Student: An isoleucine near the end of the target chain meets two of the binder's phenylalanines. The target is a putative quinol monooxygenase from Vibrio, perhaps one domain of it, and the binder is a nanobody.

The target sequence: MSEKTLTCVAVFAAREGKAQQLKEILDNLVIHTRKEPGCLSYEVFTSTENNQRFLVNELYKSKADFEYHSNTPYLKALQRELPKLAEEADIRTY

The starting nanobody: QVQLVESGGGLVQAGGSLRLSCAASGSISRIDPPGWYRQAPGKQRELVATISDGGDTDYADSVKGRFTISRDNAKNTVYLQMNSLKPEDTAVYYCRHFLWPENVFRFYWGQGTQVTVSS

Predicted starting complex, target first:
């Protein structure tokens, strides 16, 4: 079977006054996600032009490994918090 | 192309009711989770209500007991039933869906519908 790696780029814009809370959740995701056997890299960036904006660059061994990541408790916790913390979210896979 | 269209806003007297609709159209493989937000003049946009895929709902304290969110998955439509309206509910109401057109998962916002509650 083909074992093509999967890249995910997620961009978030925090709601006004919520940037630190969003950043803290993203930092926690880095810790947990890097422990996943299928995660090859996971890194959070803050925009130099707008400290309310974050980019998460993610690389997984396969689509199945990304799907595993998508169902973890810590990712589901982010999904529940996003309505309160983020004004924009844009998640793309390649 | 994905579009969100809100409708049902308008002018209503205090104590009255309105029902907002938000329909999503376009190439969408998944919707998760929809919600209603509102923004009064000079204030930040606030979350009003959300509804999950399983039908679990959550409401802001200021509207709990008066507003009901619901969804019709077959029509990709989310509703907000607003009862016992107060002047404080006056705002532009926006729907937001987290939509999955192809390999892109992003928030899509409607253009907003004005709700004005007169005393």
């Amino acid at each position: 079977m083909s074992e093509k790696t999967l890249t995910c780029v997620a961009v978030f814009a925090a709601r006004e006054g919520k940037a630190q809370q969003l950043k803290e959740i993203l930092d926690n995701l880095v810790i947990h996600t890097r422990k996943e056997p299928g995660c090859l890299s996971y890194e959070v960036f803050t925009s130099t032009e707008n400290n309310q904006r974050f980019l998460v660059n993610e690389l997984y061994k396969s689509k199945a490994d990304f799907e595993y990541h998508s169902n973890t408790p810590y990712l589901k916790a982010l999904q529940r918090e996003l309505p309160k913390l983020a004004e924009e979210a844009d998640i793309r896979t390649y | 192309q994905v579009q969100l269209v809100e409708s049902g806003g308008g002018l209503v007297q205090a104590g009255g009711s309105l029902r907002l609709s938000c329909a999503a159209s376009g190439s969408i493989s998944r919707i998760d989770p929809p919600g209603w937000y509102r923004q009064a003049p000079g204030k930040q946009r606030e979350l009003v209500a959300t509804i999950s895929d399983g039908g679990d709902t959550d409401y802001a304290d200021s509207v709990k007991g008066r507003f009901t969110i619901s969804r019709d998955n077959a029509k990709n439509t989310v509703y907000l039933q607003m009862n016992s309206l107060k002047p404080e509910d006056t705002a532009v109401y926006y729907c937001r869906h987290f939509l999955w057109p192809e390999n892109v998962f992003r928030f899509y916002w409607g253009q907003g519908t004005q709700v004005t509650v007169s005393s």

Where does that isoleucine sit?

Tutor: It is target Ile91, numbering each chain sequentially rather than by an antibody scheme. It lies in a strand that pairs with the binder's CDR3 loop through backbone hydrogen bonds. All structures and binding effects here are computer predictions, not measurements. We compare each variant with the template, the best design so far.

Student: Take Phe98Lys, Phe105Asn and Phe107Val in CDR3. Phe98 and Phe105 rest on target Ile91, while Phe107 covers target Leu82 and Ala86 through Ala89.

Tutor: Predicted binding is weaker, and no reliable binding position emerges. Removing three aromatic rings probably strips away too much nonpolar contact, though no single replacement can be blamed.

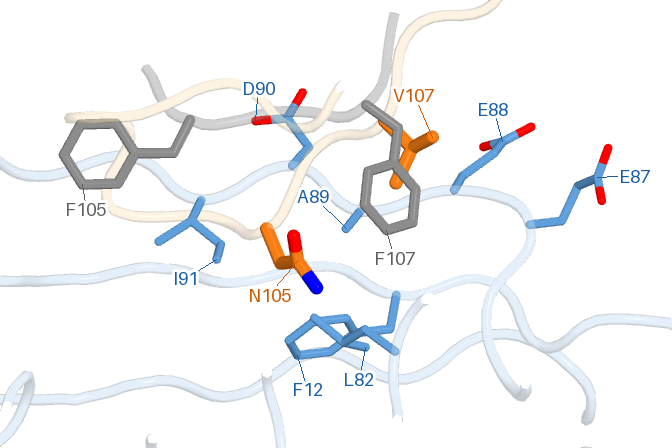
Phe107Val and Phe105Asn laid onto the earlier pose near target Leu82, Ala89 and Ile91, with old side chains gray, new ones orange and target residues blue. Here and below, any dashes link polar atoms that lie close in one sampled model; some don't hold up in repeat predictions, and the text doesn't count them.

Student: What about Arg96Trp, Phe98Tyr and Phe105Leu? Arg96, also in CDR3, hydrogen-bonds to the backbone of target Ala86.

Tutor: This variant is less likely to bind, by the model, and its placement is uncertain. Tryptophan may be unable to mimic arginine's long, flexible reach to that backbone.

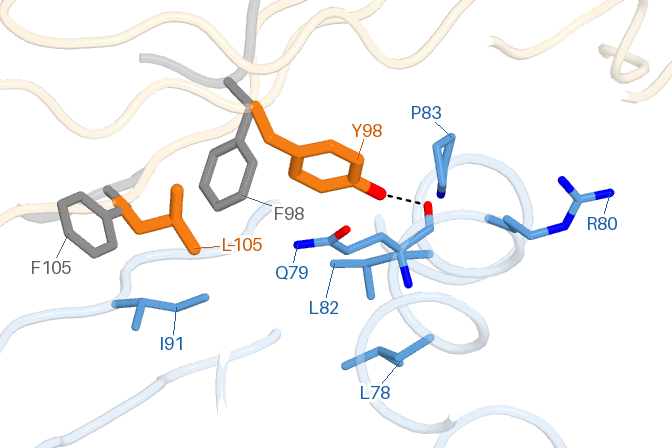
Phe105Leu and Phe98Tyr with target Gln79, Leu82 and Ile91.

Student: And Arg96Thr, Val104Thr and Phe105Arg? CDR3's Val104 lies against target Arg92.

Tutor: The combination is predicted to impair binding, again leaving no trustworthy pose. Threonine is probably too short to stand in for Arg96, and a charge at 105 may suit nonpolar Ile91 poorly.

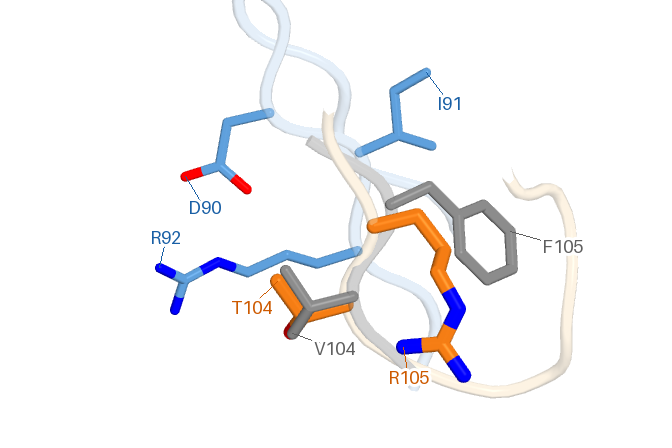
Phe105Arg and Val104Thr with target Asp90, Ile91 and Arg92.

Student: How do Asp56Ile, Phe98Leu and Phe105Met fare? Asp56, in CDR2, has no lasting target contact, and both rings touch target Ile91.

Tutor: The modelled interface improves, making this the template. Met105 keeps the packing and backbone bond with Ile91, while Ile56 and Leu98 make no steady contact. Binder Ile31 gains target Gln79, and binder Arg106 stops packing on target Asp90. Slimmer nonpolar side chains may let the loop settle better, but the credit is shared.

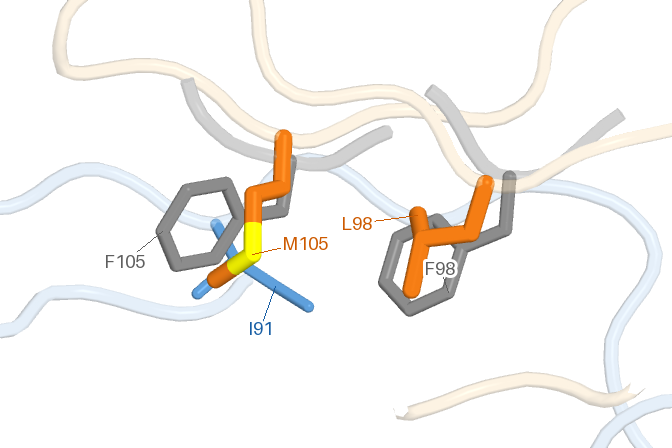
Phe105Met and Phe98Leu with target Ile91.

Student: Consider Pro33Gln and Val104Trp. Pro33, in CDR1, sits on Gln79 and Pro83 in a target helix, and Val104 on target Arg92.

Tutor: Binding is predicted to weaken. Gln33 keeps both neighbours and adds target Leu82, Trp104 stays on Arg92, and binder Ile31 loses Gln79. New contacts also form elsewhere, so the contacts don't readily explain the decline.

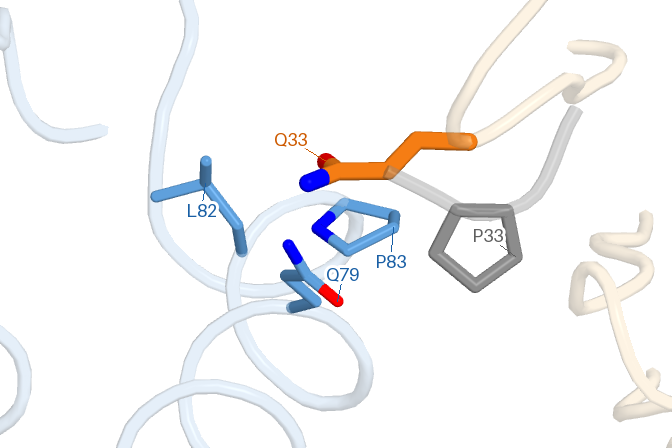
Pro33Gln with target Gln79, Leu82 and Pro83.

Student: What of Pro33Ser, Val104Ile and Met105Phe, which returns a ring to target Ile91?

Tutor: The modelled interface deteriorates. Ile104 and Phe105 keep their predecessors' contacts, while Ser33 still touches target Pro83 but trades packing on Gln79 for a bond to its backbone. Position 33 may prefer a nonpolar side chain.

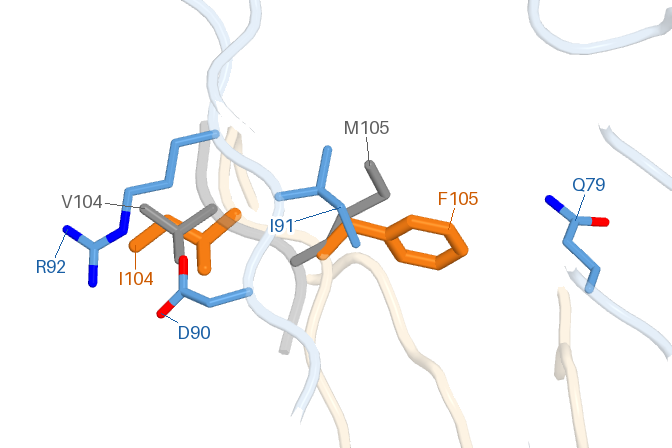
Met105Phe and Val104Ile with target Asp90, Ile91 and Arg92.

Student: Suppose we take Arg30Asn, Val104Asp and Met105Tyr. Arg30, in CDR1, only grazes target Gln79, while the other two lie on the target strand.

Tutor: By the model, the variant is far less likely to bind, and it finds no dependable position. Aspartate could in principle pair with target Arg92, but it favors strand geometry less than valine, which may disturb the backbone pairing.

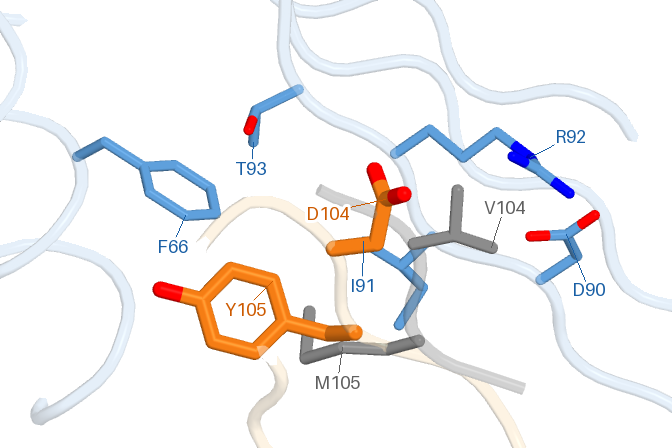
Met105Tyr and Val104Asp with target Ile91, Arg92 and Thr93.

Student: What does Pro34Met do alone? That CDR1 proline has no regular contact with the target.

Tutor: It is predicted to improve binding and joins the template. Met34 makes no steady contact either, but binder Asp32 and Tyr37 gain hydrogen bonds to target Gln79 and Pro83, and binder Ile56 reaches target Arg80. Some other contacts disappear. Removing a rigid proline may let the nanobody reseat against the helix.

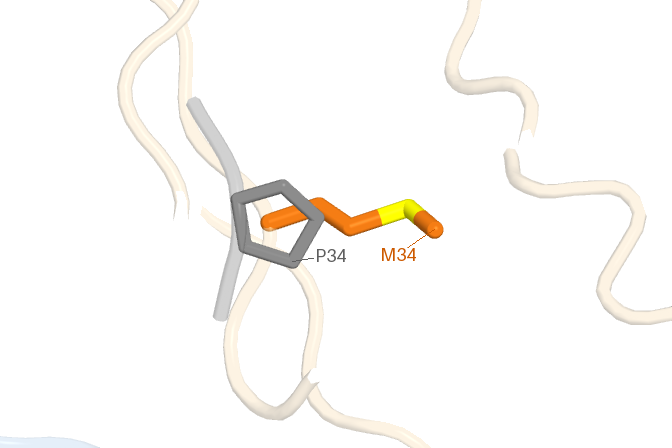
Pro34Met, with no target residue close enough to be drawn.

Student: What happens with Ser29Phe, Asp32Pro and Trp100Arg? In CDR1, Ser29 makes no steady contact and Asp32's backbone bonds to target Gln79. In CDR3, Trp100 rests on target Phe66.

Tutor: Predicted binding is much weaker, with no credible pose to inspect. Added bulk and a new proline might distort CDR1, but the three effects cannot be separated here.

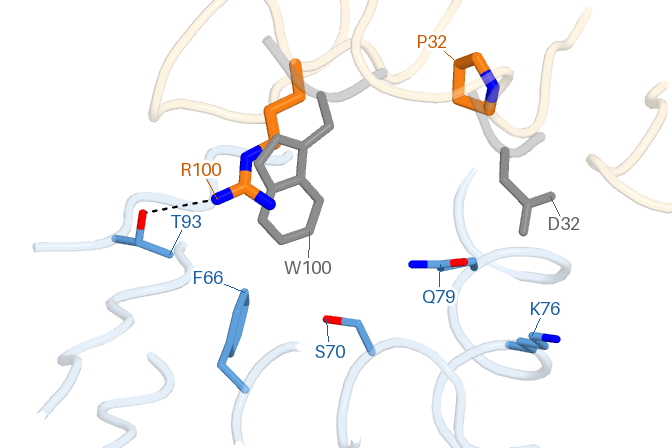
Trp100Arg and Asp32Pro with target Phe66, Ser70 and Gln79.

Student: And Asp32Pro with Pro33Val, where Pro33 touches target Gln79 and Pro83?

Tutor: This pair is more likely to bind, by the model, and is carried forward. Pro32 packs against Gln79 in place of the hydrogen bond, and Val33 keeps both contacts. Binder Phe107 shifts from target Ala86 to Pro83. Two compact nonpolar residues seem to fit this helix face.

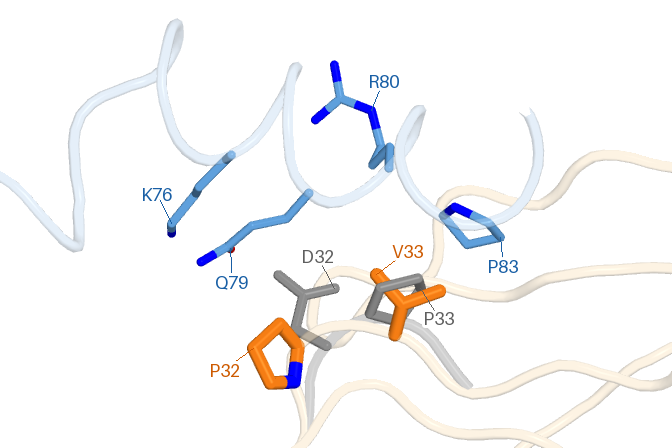
Pro33Val and Asp32Pro with target Gln79, Arg80 and Pro83.

Student: What about Trp100Arg by itself? The tryptophan now covers target Phe66, Ile91 and Thr93.

Tutor: Predicted binding is stronger, so Arg100 enters the template. It gives up that packing for a salt bridge with target Glu67, suggesting that positive charge suits this edge. Since Asp32Pro and Trp100Arg have both appeared in improved variants, Ser29Phe becomes the main suspect in their earlier combination, although the background differs.

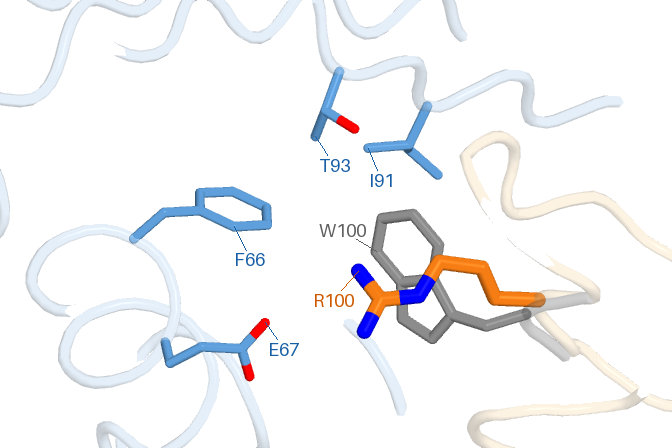
Trp100Arg with target Phe66, Glu67, Ile91 and Thr93.

Student: Take Gly54Glu and Thr57Leu in CDR2, with Pro101Ala in CDR3. None of the old residues touches the target consistently.

Tutor: Together they improve the modelled interface, and all are kept. Glu54 forms salt bridges with target Lys76 and Arg80, and binder Arg30 gains a hydrogen bond to target Asn71. Leu57 and Ala101 make no steady contact. Charge pairing is one possible reason, and altered loop shape another.

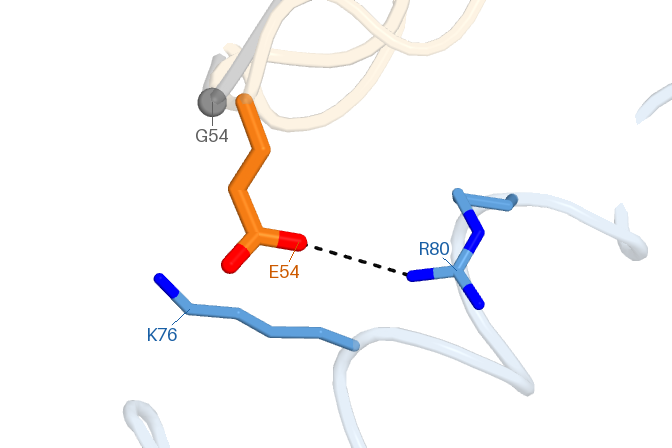
Gly54Glu with target Lys76 and Arg80.

Student: How about Leu98Asn, Asn103Leu and Val104Gly in CDR3? Leu98 now leans on target Gln79, Asn103 hydrogen-bonds to target Thr93's backbone, and Val104 covers target Arg92.

Tutor: They are predicted to impair binding severely. All three new residues merely brush the target, and the Thr93 bonds vanish. Leucine's side chain cannot hydrogen-bond and glycine adds flexibility, so the strand pairing probably frays.

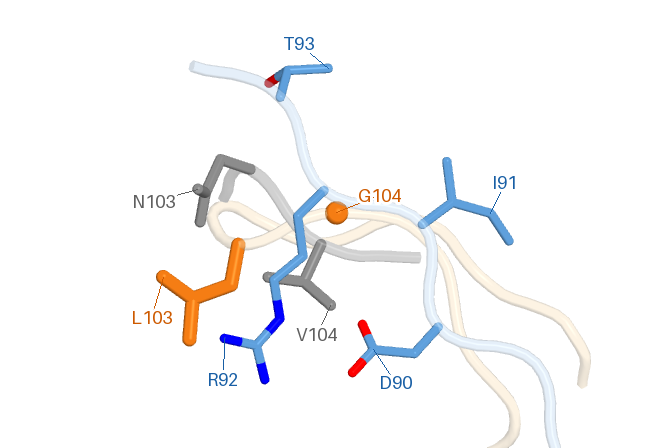
Asn103Leu and Val104Gly with target Ile91, Arg92 and Thr93.

Student: What does Met105Leu do? Methionine packs against target Ile91 and bonds to its backbone.

Tutor: Predicted binding is essentially unchanged, and the template keeps methionine. Leucine preserves both interactions, though binder Arg30 loses its bonds to target Ser70 and Asn71. Either nonpolar side chain seems adequate here.

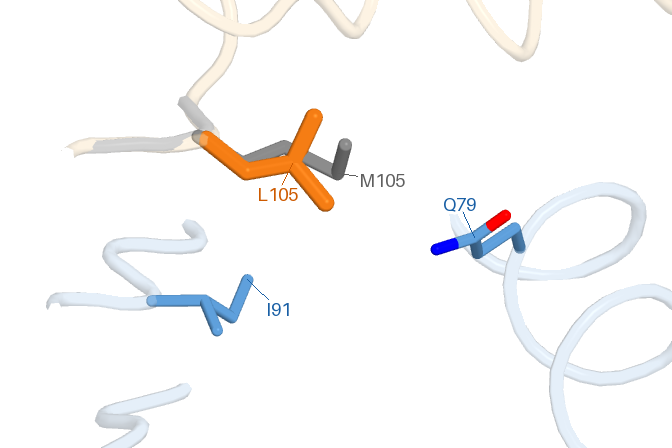
Met105Leu with target Gln79 and Ile91.

Student: And Arg106Ser? This CDR3 arginine sits near the like charge of target Arg92.

Tutor: The variant is about as likely to bind, by the model, so Arg106 stays. Serine removes the like-charge pairing and bonds to target Ala89's backbone, but apparently neither matters much.

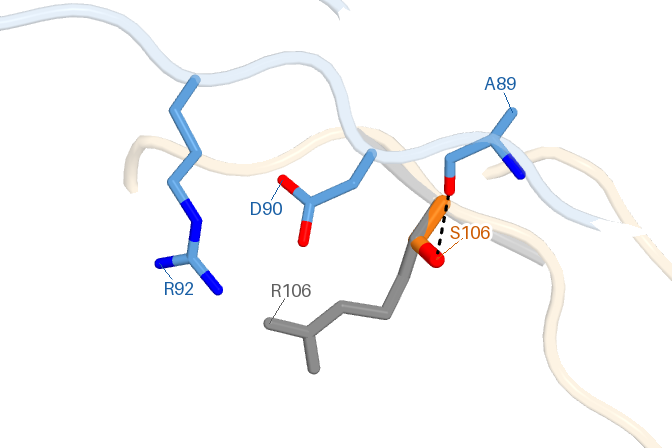
Arg106Ser with target Ala89, Asp90 and Arg92.

Student: Consider Pro32Tyr, Val33Thr and Arg100Trp. The first two old residues pack on target Gln79, Val33 also on Pro83, and Arg100 now just skims target Phe66, Ile91 and Thr93.

Tutor: The modelled interface deteriorates sharply. Tyr32 still touches Gln79, and Trp100 regains the old packing. Thr33 keeps Pro83 but, like serine, swaps packing on Gln79 for a bond to its backbone. Undoing the favorable arginine probably contributes, and polarity at 33 may add to the cost.

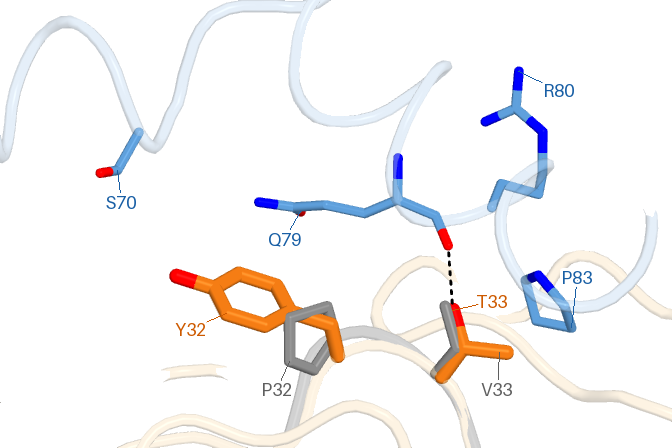
Val33Thr and Pro32Tyr with target Gln79, Arg80 and Pro83.

Student: What of Glu54Ser, at the residue bridging target Lys76 and Arg80?

Tutor: The modelled interface holds roughly level, and the template retains Glu54. Serine makes no steady contact, so those salt bridges look dispensable, perhaps because water competes for the charges. The earlier gain may owe more to Leu57, Ala101 or simply replacing glycine.

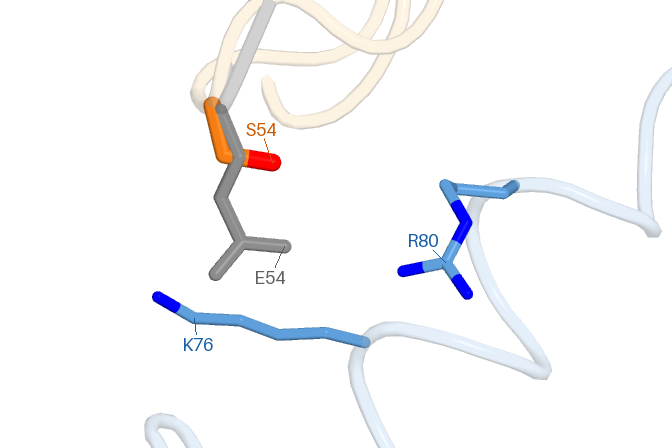
Glu54Ser with target Lys76 and Arg80.

Student: How do Pro32Phe, Ile56Asp and Arg100Trp fare? Pro32 rests on target Gln79, Ile56 on target Arg80, and Arg100 lies lightly near target Phe66.

Tutor: Binding is predicted to be weaker. Phe32 keeps Gln79, Asp56 adds a salt bridge with Arg80, and Trp100 packs as before, while binder Val33 loses Gln79. The new bridge apparently cannot offset the other changes, which again include tryptophan at 100 and an aromatic ring at 32.

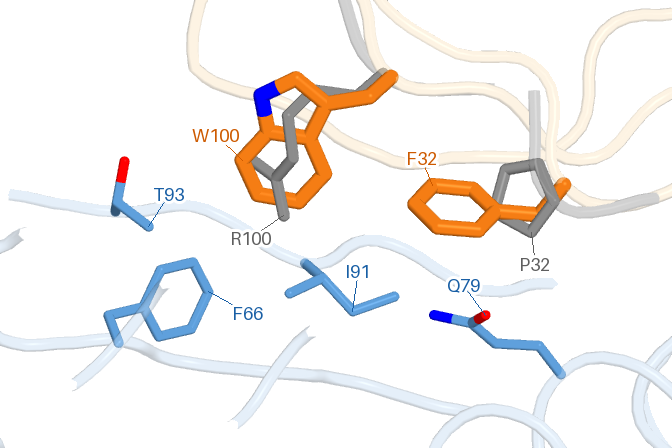
Arg100Trp and Pro32Phe with target Phe66, Gln79, Ile91 and Thr93.

Student: And Thr50Val, where CDR2 meets target Pro83?

Tutor: It makes little difference to predicted binding, so threonine remains. The similarly shaped valine also packs on Pro83, suggesting that the hydroxyl is unimportant.

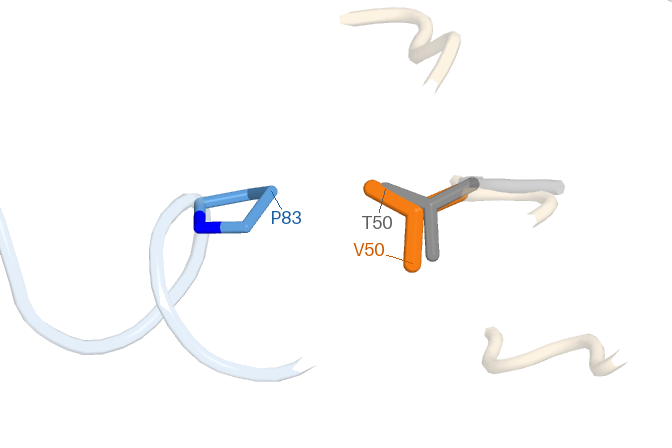
Thr50Val with target Pro83.

Student: Which design is best overall?

Tutor: The template reached with Gly54Glu, Thr57Leu and Pro101Ala. It also carries Asp32Pro, Pro33Val, Pro34Met, Asp56Ile, Phe98Leu, Trp100Arg and Phe105Met. By the model, it is far more likely to bind than the starting nanobody, and its interface is confidently predicted.

Its sequence: QVQLVESGGGLVQAGGSLRLSCAASGSISRIPVMGWYRQAPGKQRELVATISDEGILDYADSVKGRFTISRDNAKNTVYLQMNSLKPEDTAVYYCRHLLRAENVMRFYWGQGTQVTVSS

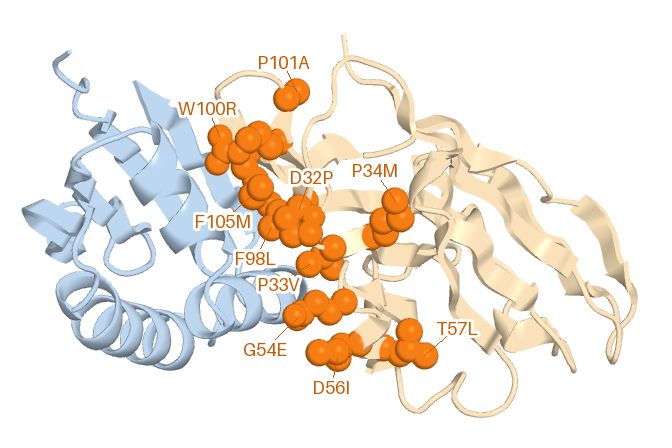
The whole final complex, with the target pale blue, the binder pale orange and side chains that differ from the start as orange spheres.

Student: So what does this target want from a binder?

Tutor: The predictions favor a CDR3 paired with the target strand: Asn103 bonding to target Thr93, Val104 on target Arg92, and methionine or leucine at 105 on target Ile91. Binder Phe107 covers target Leu82, Pro83 and Ala89, and binder Arg96 holds the backbone of target Ala86 and Glu87, though neither is tested alone.

Against the helix bearing target Gln79 and Pro83, they favor compact nonpolar residues such as binder Pro32, Val33 and Leu98, with methionine over proline at 34. Arginine is preferred to tryptophan at 100, although binder Arg30 supplies the final salt bridge to target Glu67. Binder positions 50, 54 and 106 tolerate the alternatives tried.

On evidence from combined replacements, the predictions discourage aromatic rings at binder positions 29 and 32, polar residues at 33 and 105, and glycine or aspartate at 104. Nor do they reliably reward extra salt bridges to target Lys76 and Arg80, so strand pairing and a snug helix fit come first.